# A nanobody against an alpha/beta hydrolase

A lysine stands out at this site on an alpha/beta hydrolase: it carries a positive charge on a helix that also presents an aspartate and a glutamate. The binder, a nanobody, meets this helix and the neighboring loops mainly through its CDR2 and CDR3 loops. Nothing here is measured at the bench; structures and outcomes alike are computed.

Target sequence: MNIVYIHGLDSKLSNDKKEILQKFGNVIAPEVDYYSNANAIESLIEKLKNEEVQVIIGSSMGGFAAYYISTALQKPALLFNPALKNRSVEQIIPSVPISAPCFKQFVLGNLDDVVNPGDTLAFISKTFNEFTEFQIHLRRGLTHNIPLDVLEEEVSSFLNNAGLDY

Starting nanobody: EVQLLESGGGEVQPGGSLRLSCAASGFTFSSHGMSWYRQAPGKQREWVSEITFFGTTYYAESVKGRFTISRDNAKNTLYLQMSSLRAEDTAVYYCAKTTDDDYSESELHWGQGTLVTVKP

Numbering is sequential along each chain and follows no antibody scheme. Target residues are marked as such, and all others belong to the nanobody. Each round mutates the parent sequence, meaning the best design so far.

## The base of CDR3

Problem 1: T99 only grazes target S14. Does T99P make the association with the target less stable?

Solution: No, the association is predicted to become more stable, and T99P enters the parent sequence. Proline makes equally little contact, but D100 gains a hydrogen bond to target S14, D101 settles against target H7, and F54 meets target I20. E50 also no longer sits near the like charge of target D16. Proline restricts the backbone, so it may hold CDR3 in a shape that serves its neighbors.

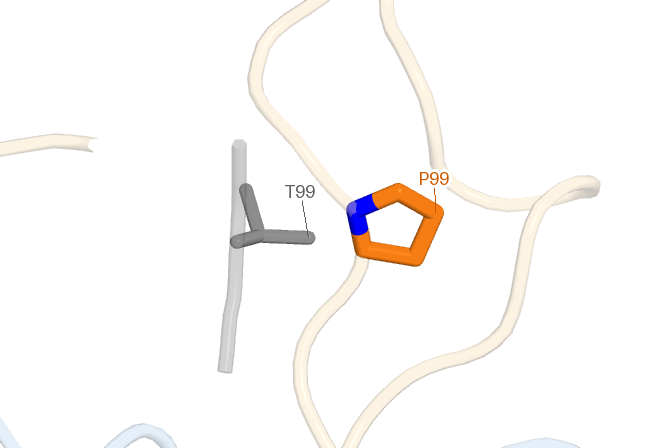
T99P, with no target residue near enough to draw; close-ups show the old side chain in gray, the new one in orange and target residues in blue. These views use one predicted model apiece and draw its polar contacts as dashes; the description keeps to bonds found in a majority of the models.

Problem 2: T98 has no lasting contact with the target. How would T98D change the interaction?

Solution: It is predicted to weaken it greatly, so T98 stays. The variant cannot be placed reliably on the target, and the contacts do not explain why. An added charge might disturb the base of the loop.

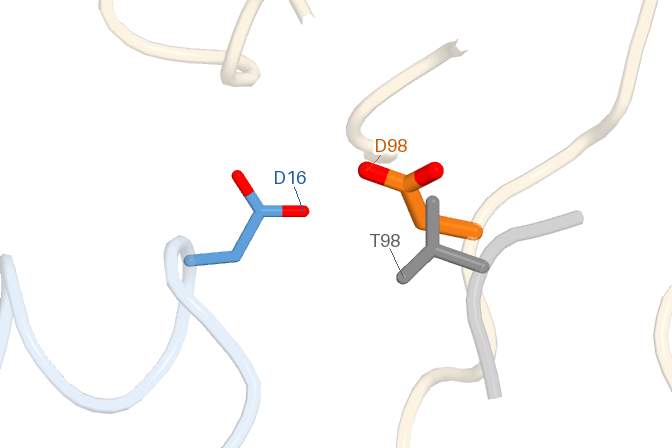
T98D, shown with target D16.

## CDR2 at the helix and CDR3 among the loops

Problem 3: E50, in CDR2, rests against target N15 and hydrogen-bonds to it. Is the E50H variant better, worse or the same as the parent sequence?

Solution: Far worse in predicted binding, and the mutation is dropped. No dependable model of the complex emerges. A histidine ring probably cannot meet the asparagine's amide as the flexible glutamate does.

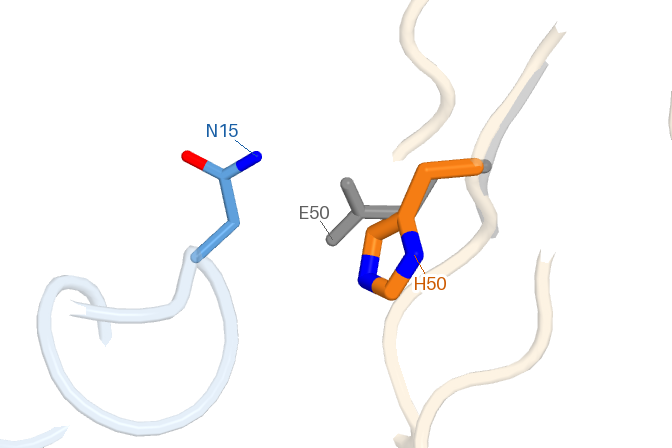
E50H overlaid on the parent's pose, beside target N15.

Problem 4: D102, in CDR3, forms a salt bridge with target K17, lies against target N145 and hydrogen-bonds to the backbone of target I146. Should D102I be considered a downgrade?

Solution: Yes, a severe predicted downgrade, so D102 remains. The variant has no clear binding orientation. Isoleucine's side chain offers neither charge nor hydrogen bonds, which likely leaves these polar partners unsatisfied.

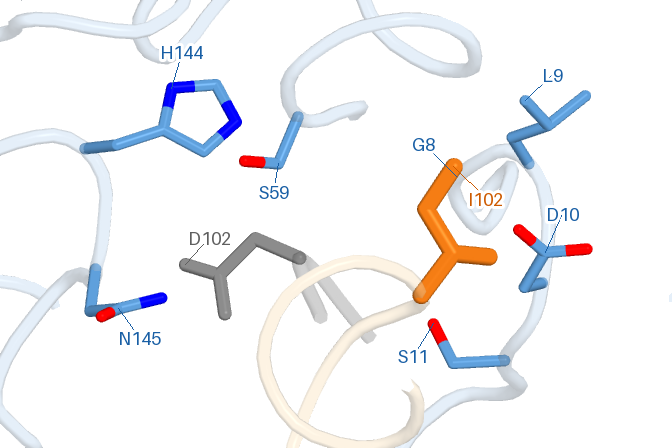
D102I overlaid on the parent's pose, with target residues including S11, H144 and N145.

Problem 5: Y58, in CDR2, leans on target N15. Does Y58K make the association less stable?

Solution: Yes, it is expected to be much less stable, and Y58 is kept. The bound arrangement becomes uncertain. A flat ring may give the asparagine a surface that a mobile lysine cannot supply.

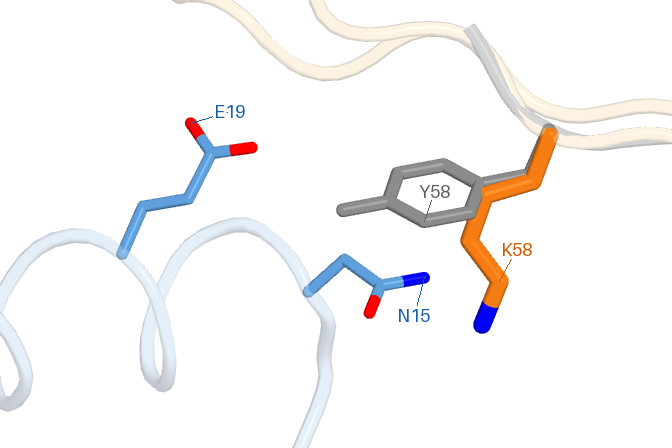
Y58K overlaid on the parent's pose, with target N15 and E19.

Problem 6: D101, in CDR3, contacts target Y5 and H7, hydrogen-bonds to that tyrosine and pairs with the charge of target K17. Its backbone bonds to target S11. How would D101F change the interaction?

Solution: It would sharply weaken the modelled interaction, so the aspartate stays. No trustworthy contacts can be read. Phenylalanine is probably too bulky and too nonpolar for this spot.

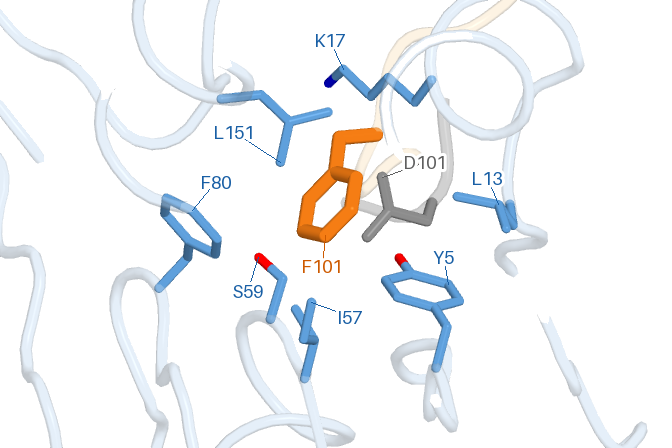
D101F among target residues including Y5, L13 and K17.

Problem 7: T98P puts proline at a CDR3 position with no persistent target contact. Is this variant better, worse or the same as the parent sequence?

Solution: Far worse by prediction, and it is set aside. Its placement is unresolved. Since aspartate also fails here, threonine may support the loop's shape, although the contacts cannot confirm this.

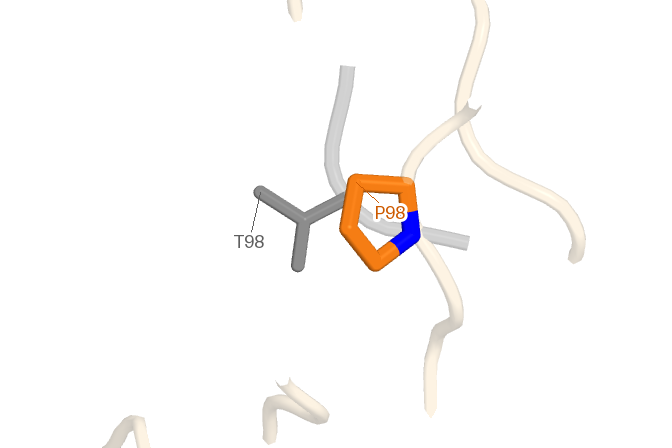
T98P, with no target residue close enough to show.

Problem 8: Y58H alters the ring beside target N15, while D102L replaces the aspartate touching target K17, N145 and I146. Is the pair a downgrade?

Solution: Yes, a large computed downgrade, and neither mutation is kept. There is no reliable complex to inspect. Leucine plausibly shares isoleucine's drawbacks at position 102, but its effect cannot be separated from that of Y58H.

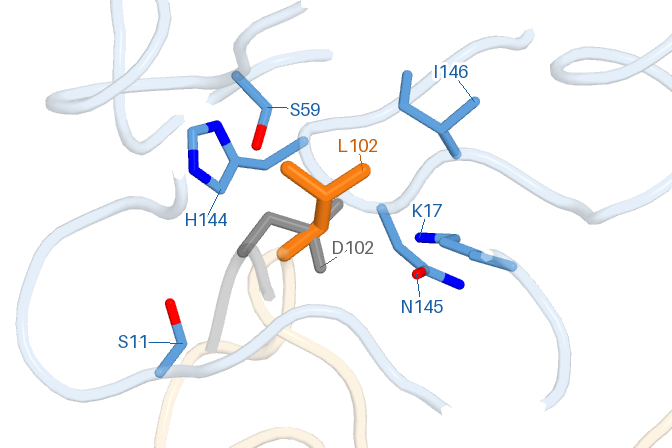
D102L with target residues including K17, N145 and I146.

Problem 9: D102S changes the same partner of target K17, and Y103L replaces a CDR3 tyrosine that just brushes target N145. Do they make the association less stable?

Solution: Yes, predicted stability falls, and the parent sequence stands. S102 hydrogen-bonds to target K17, N145 and the I146 backbone, and touches target H144. However, the salt bridge is gone, and D100 loses its bond to target S14. Serine's polarity may explain why the loss is milder than with isoleucine or leucine, though the share of Y103L is unknown.

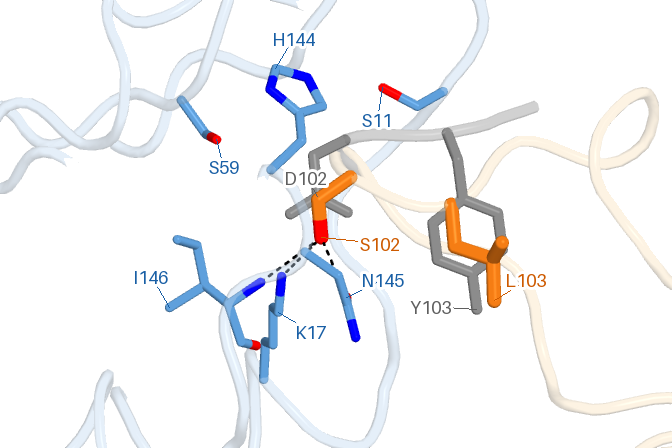
D102S and Y103L with target residues including K17, H144, N145 and I146.

## CDR3 near target S14

Problem 10: D100 nestles against target S14 and K17, with a hydrogen bond to the first and a salt bridge to the second. How would D100K change the interaction?

Solution: It is expected to weaken it drastically, so D100 is retained. No convincing bound structure results. The new lysine would likely repel target K17.

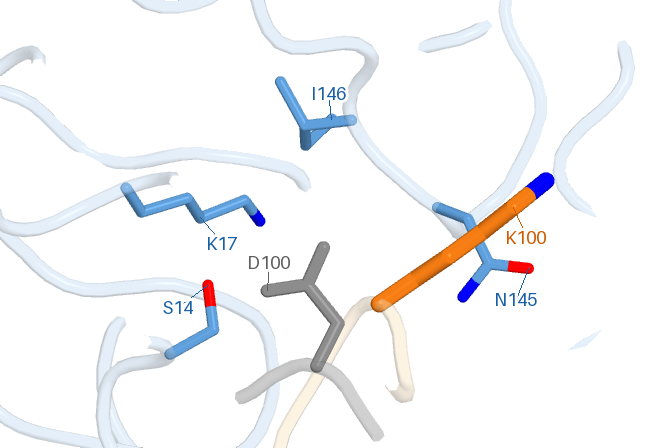
D100K overlaid on the parent's pose, with target S14, K17, N145 and I146.

Problem 11: T56N changes a CDR2 threonine that hydrogen-bonds to target E19, and D100S replaces the carboxylate beside target S14 and K17. Is this variant better, worse or the same?

Solution: Predicted binding is far worse, and both mutations are discarded. The docking geometry is unclear. Losing the salt bridge is a plausible cause, but either mutation could be responsible.

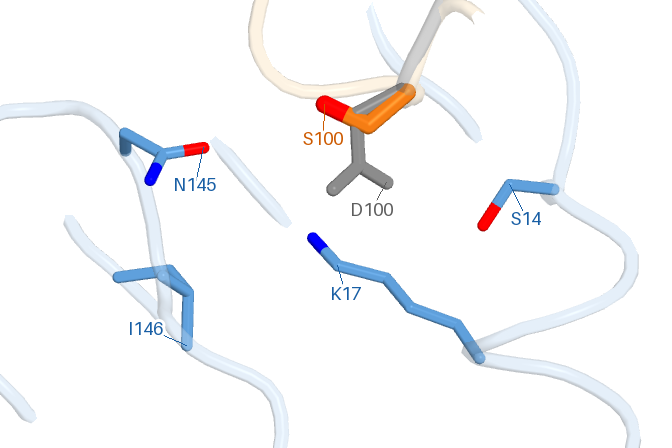
D100S with target S14, K17, N145 and I146.

Problem 12: P99 makes only glancing contact with target S14. Should P99N be considered a downgrade?

Solution: Yes, a steep one in the prediction, so proline stays. The variant finds no well-defined position on the target. Proline outranks both threonine and asparagine here, which fits a role in stiffening the loop.

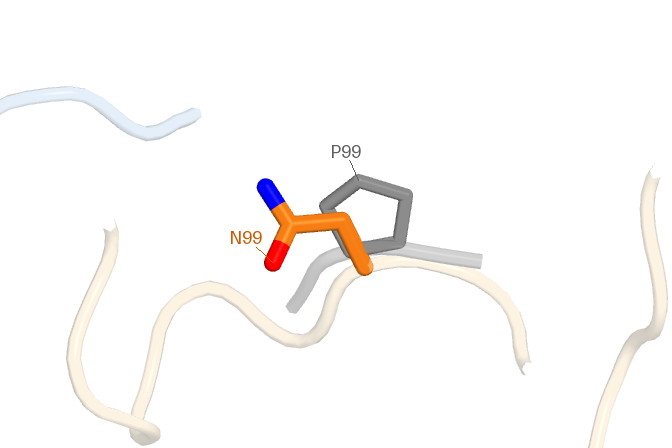
P99N, with no target residue within drawing range.

## The helix face and neighboring loops

Problem 13: F53, in CDR2, lies against target L148, and its backbone hydrogen-bonds to target D16. Does F53K make the association less stable?

Solution: No, the modelled association becomes more stable, and F53K joins the parent sequence. Lysine preserves both contacts. T52 now touches target D16, while E50 eases away from target N15 and S104 from target D10. Lysine's hydrocarbon stem may stand in for the ring while its charge suits the acidic target D16 and E19, although no salt bridge appears.

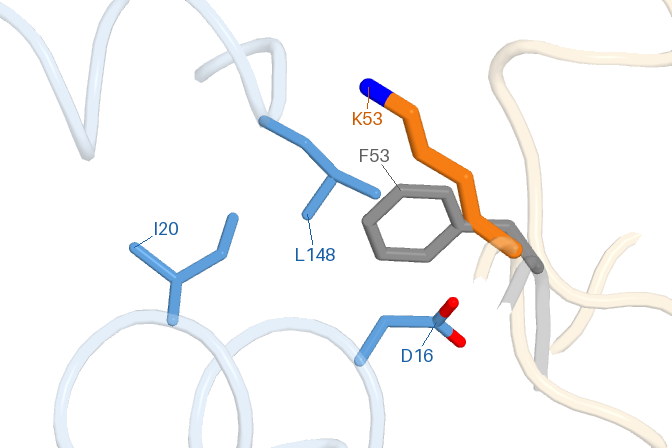
F53K with target D16, I20 and L148.

Problem 14: D100 now hydrogen-bonds to both the side chain and backbone of target S14 and still pairs with target K17. How would D100N change the interaction?

Solution: It is predicted to weaken it severely, and the mutation is rejected. No credible binding mode is found. Asparagine has nearly aspartate's shape but is neutral, so charge is probably essential here, consistent with the lysine and serine variants.

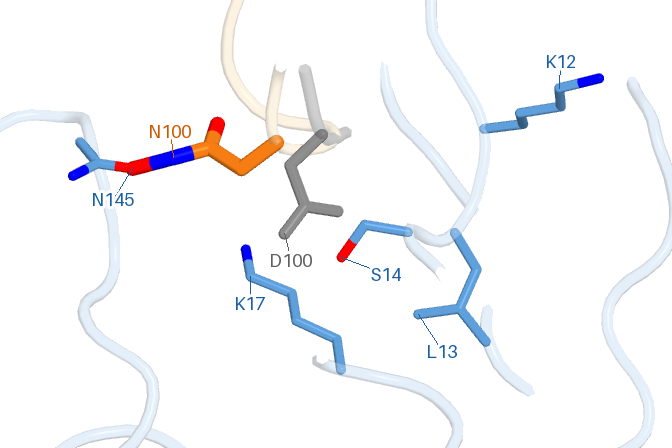
D100N with target residues including S14, K17 and N145.

Problem 15: F54S replaces a CDR2 ring resting on target E19 and I20, and S104P changes a CDR3 serine that skims target D10. Is this variant better, worse or the same?

Solution: Better in predicted binding, and both mutations are carried forward. S54 hydrogen-bonds to target E19, while P104 still hardly meets target D10. D101 gains hydrogen bonds to target S11 and the backbone of target G8, but loses its salt bridge to target K17. Serine may suit the glutamate, and proline may steady CDR3; this round cannot apportion the credit.

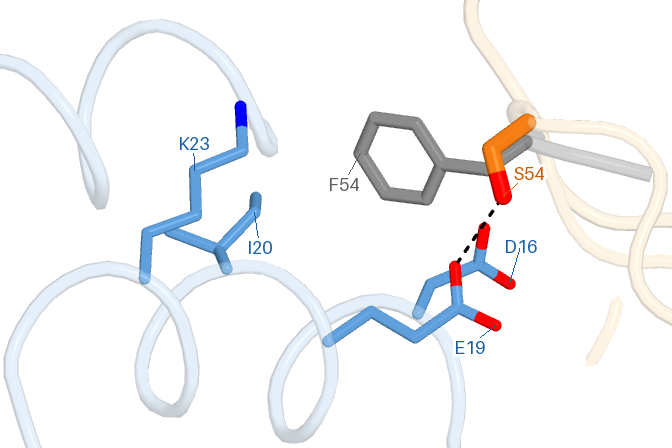
F54S with target D16, E19, I20 and K23.

## The whole interface

The best design of the series carries T99P, F53K, F54S and S104P. Its predicted binding ranks far above the start, and its interface is modelled with confidence.

Final sequence: EVQLLESGGGEVQPGGSLRLSCAASGFTFSSHGMSWYRQAPGKQREWVSEITKSGTTYYAESVKGRFTISRDNAKNTLYLQMSSLRAEDTAVYYCAKTPDDDYPESELHWGQGTLVTVKP

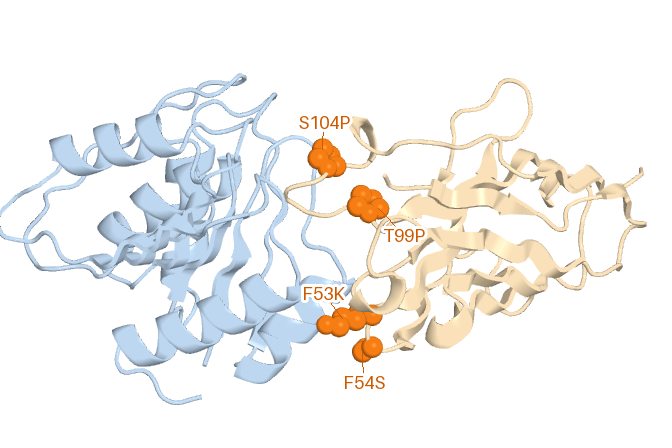
The final complex, with the target in pale blue, the nanobody in pale orange and side chains that differ from the start as orange spheres.

The predictions favor an acidic stretch in CDR3. D100 and D102 pair with target K17, while D101 hydrogen-bonds to target Y5 and the loop around target S11. Around these aspartates, the preferred residues are T98 and P99, probably for loop shape, and P104, tested only alongside S54.

In CDR2, they favor E50 and the aromatic Y58 against target N15, small hydroxyl side chains at 52, 54 and 56 facing target E19, and lysine over phenylalanine at 53, beside target D16 and L148.

They argue against neutral or positive side chains at 100, hydrophobic ones at 101 or 102, histidine at 50 and lysine at 58. They also warn against assuming that a residue with little target contact is free to change.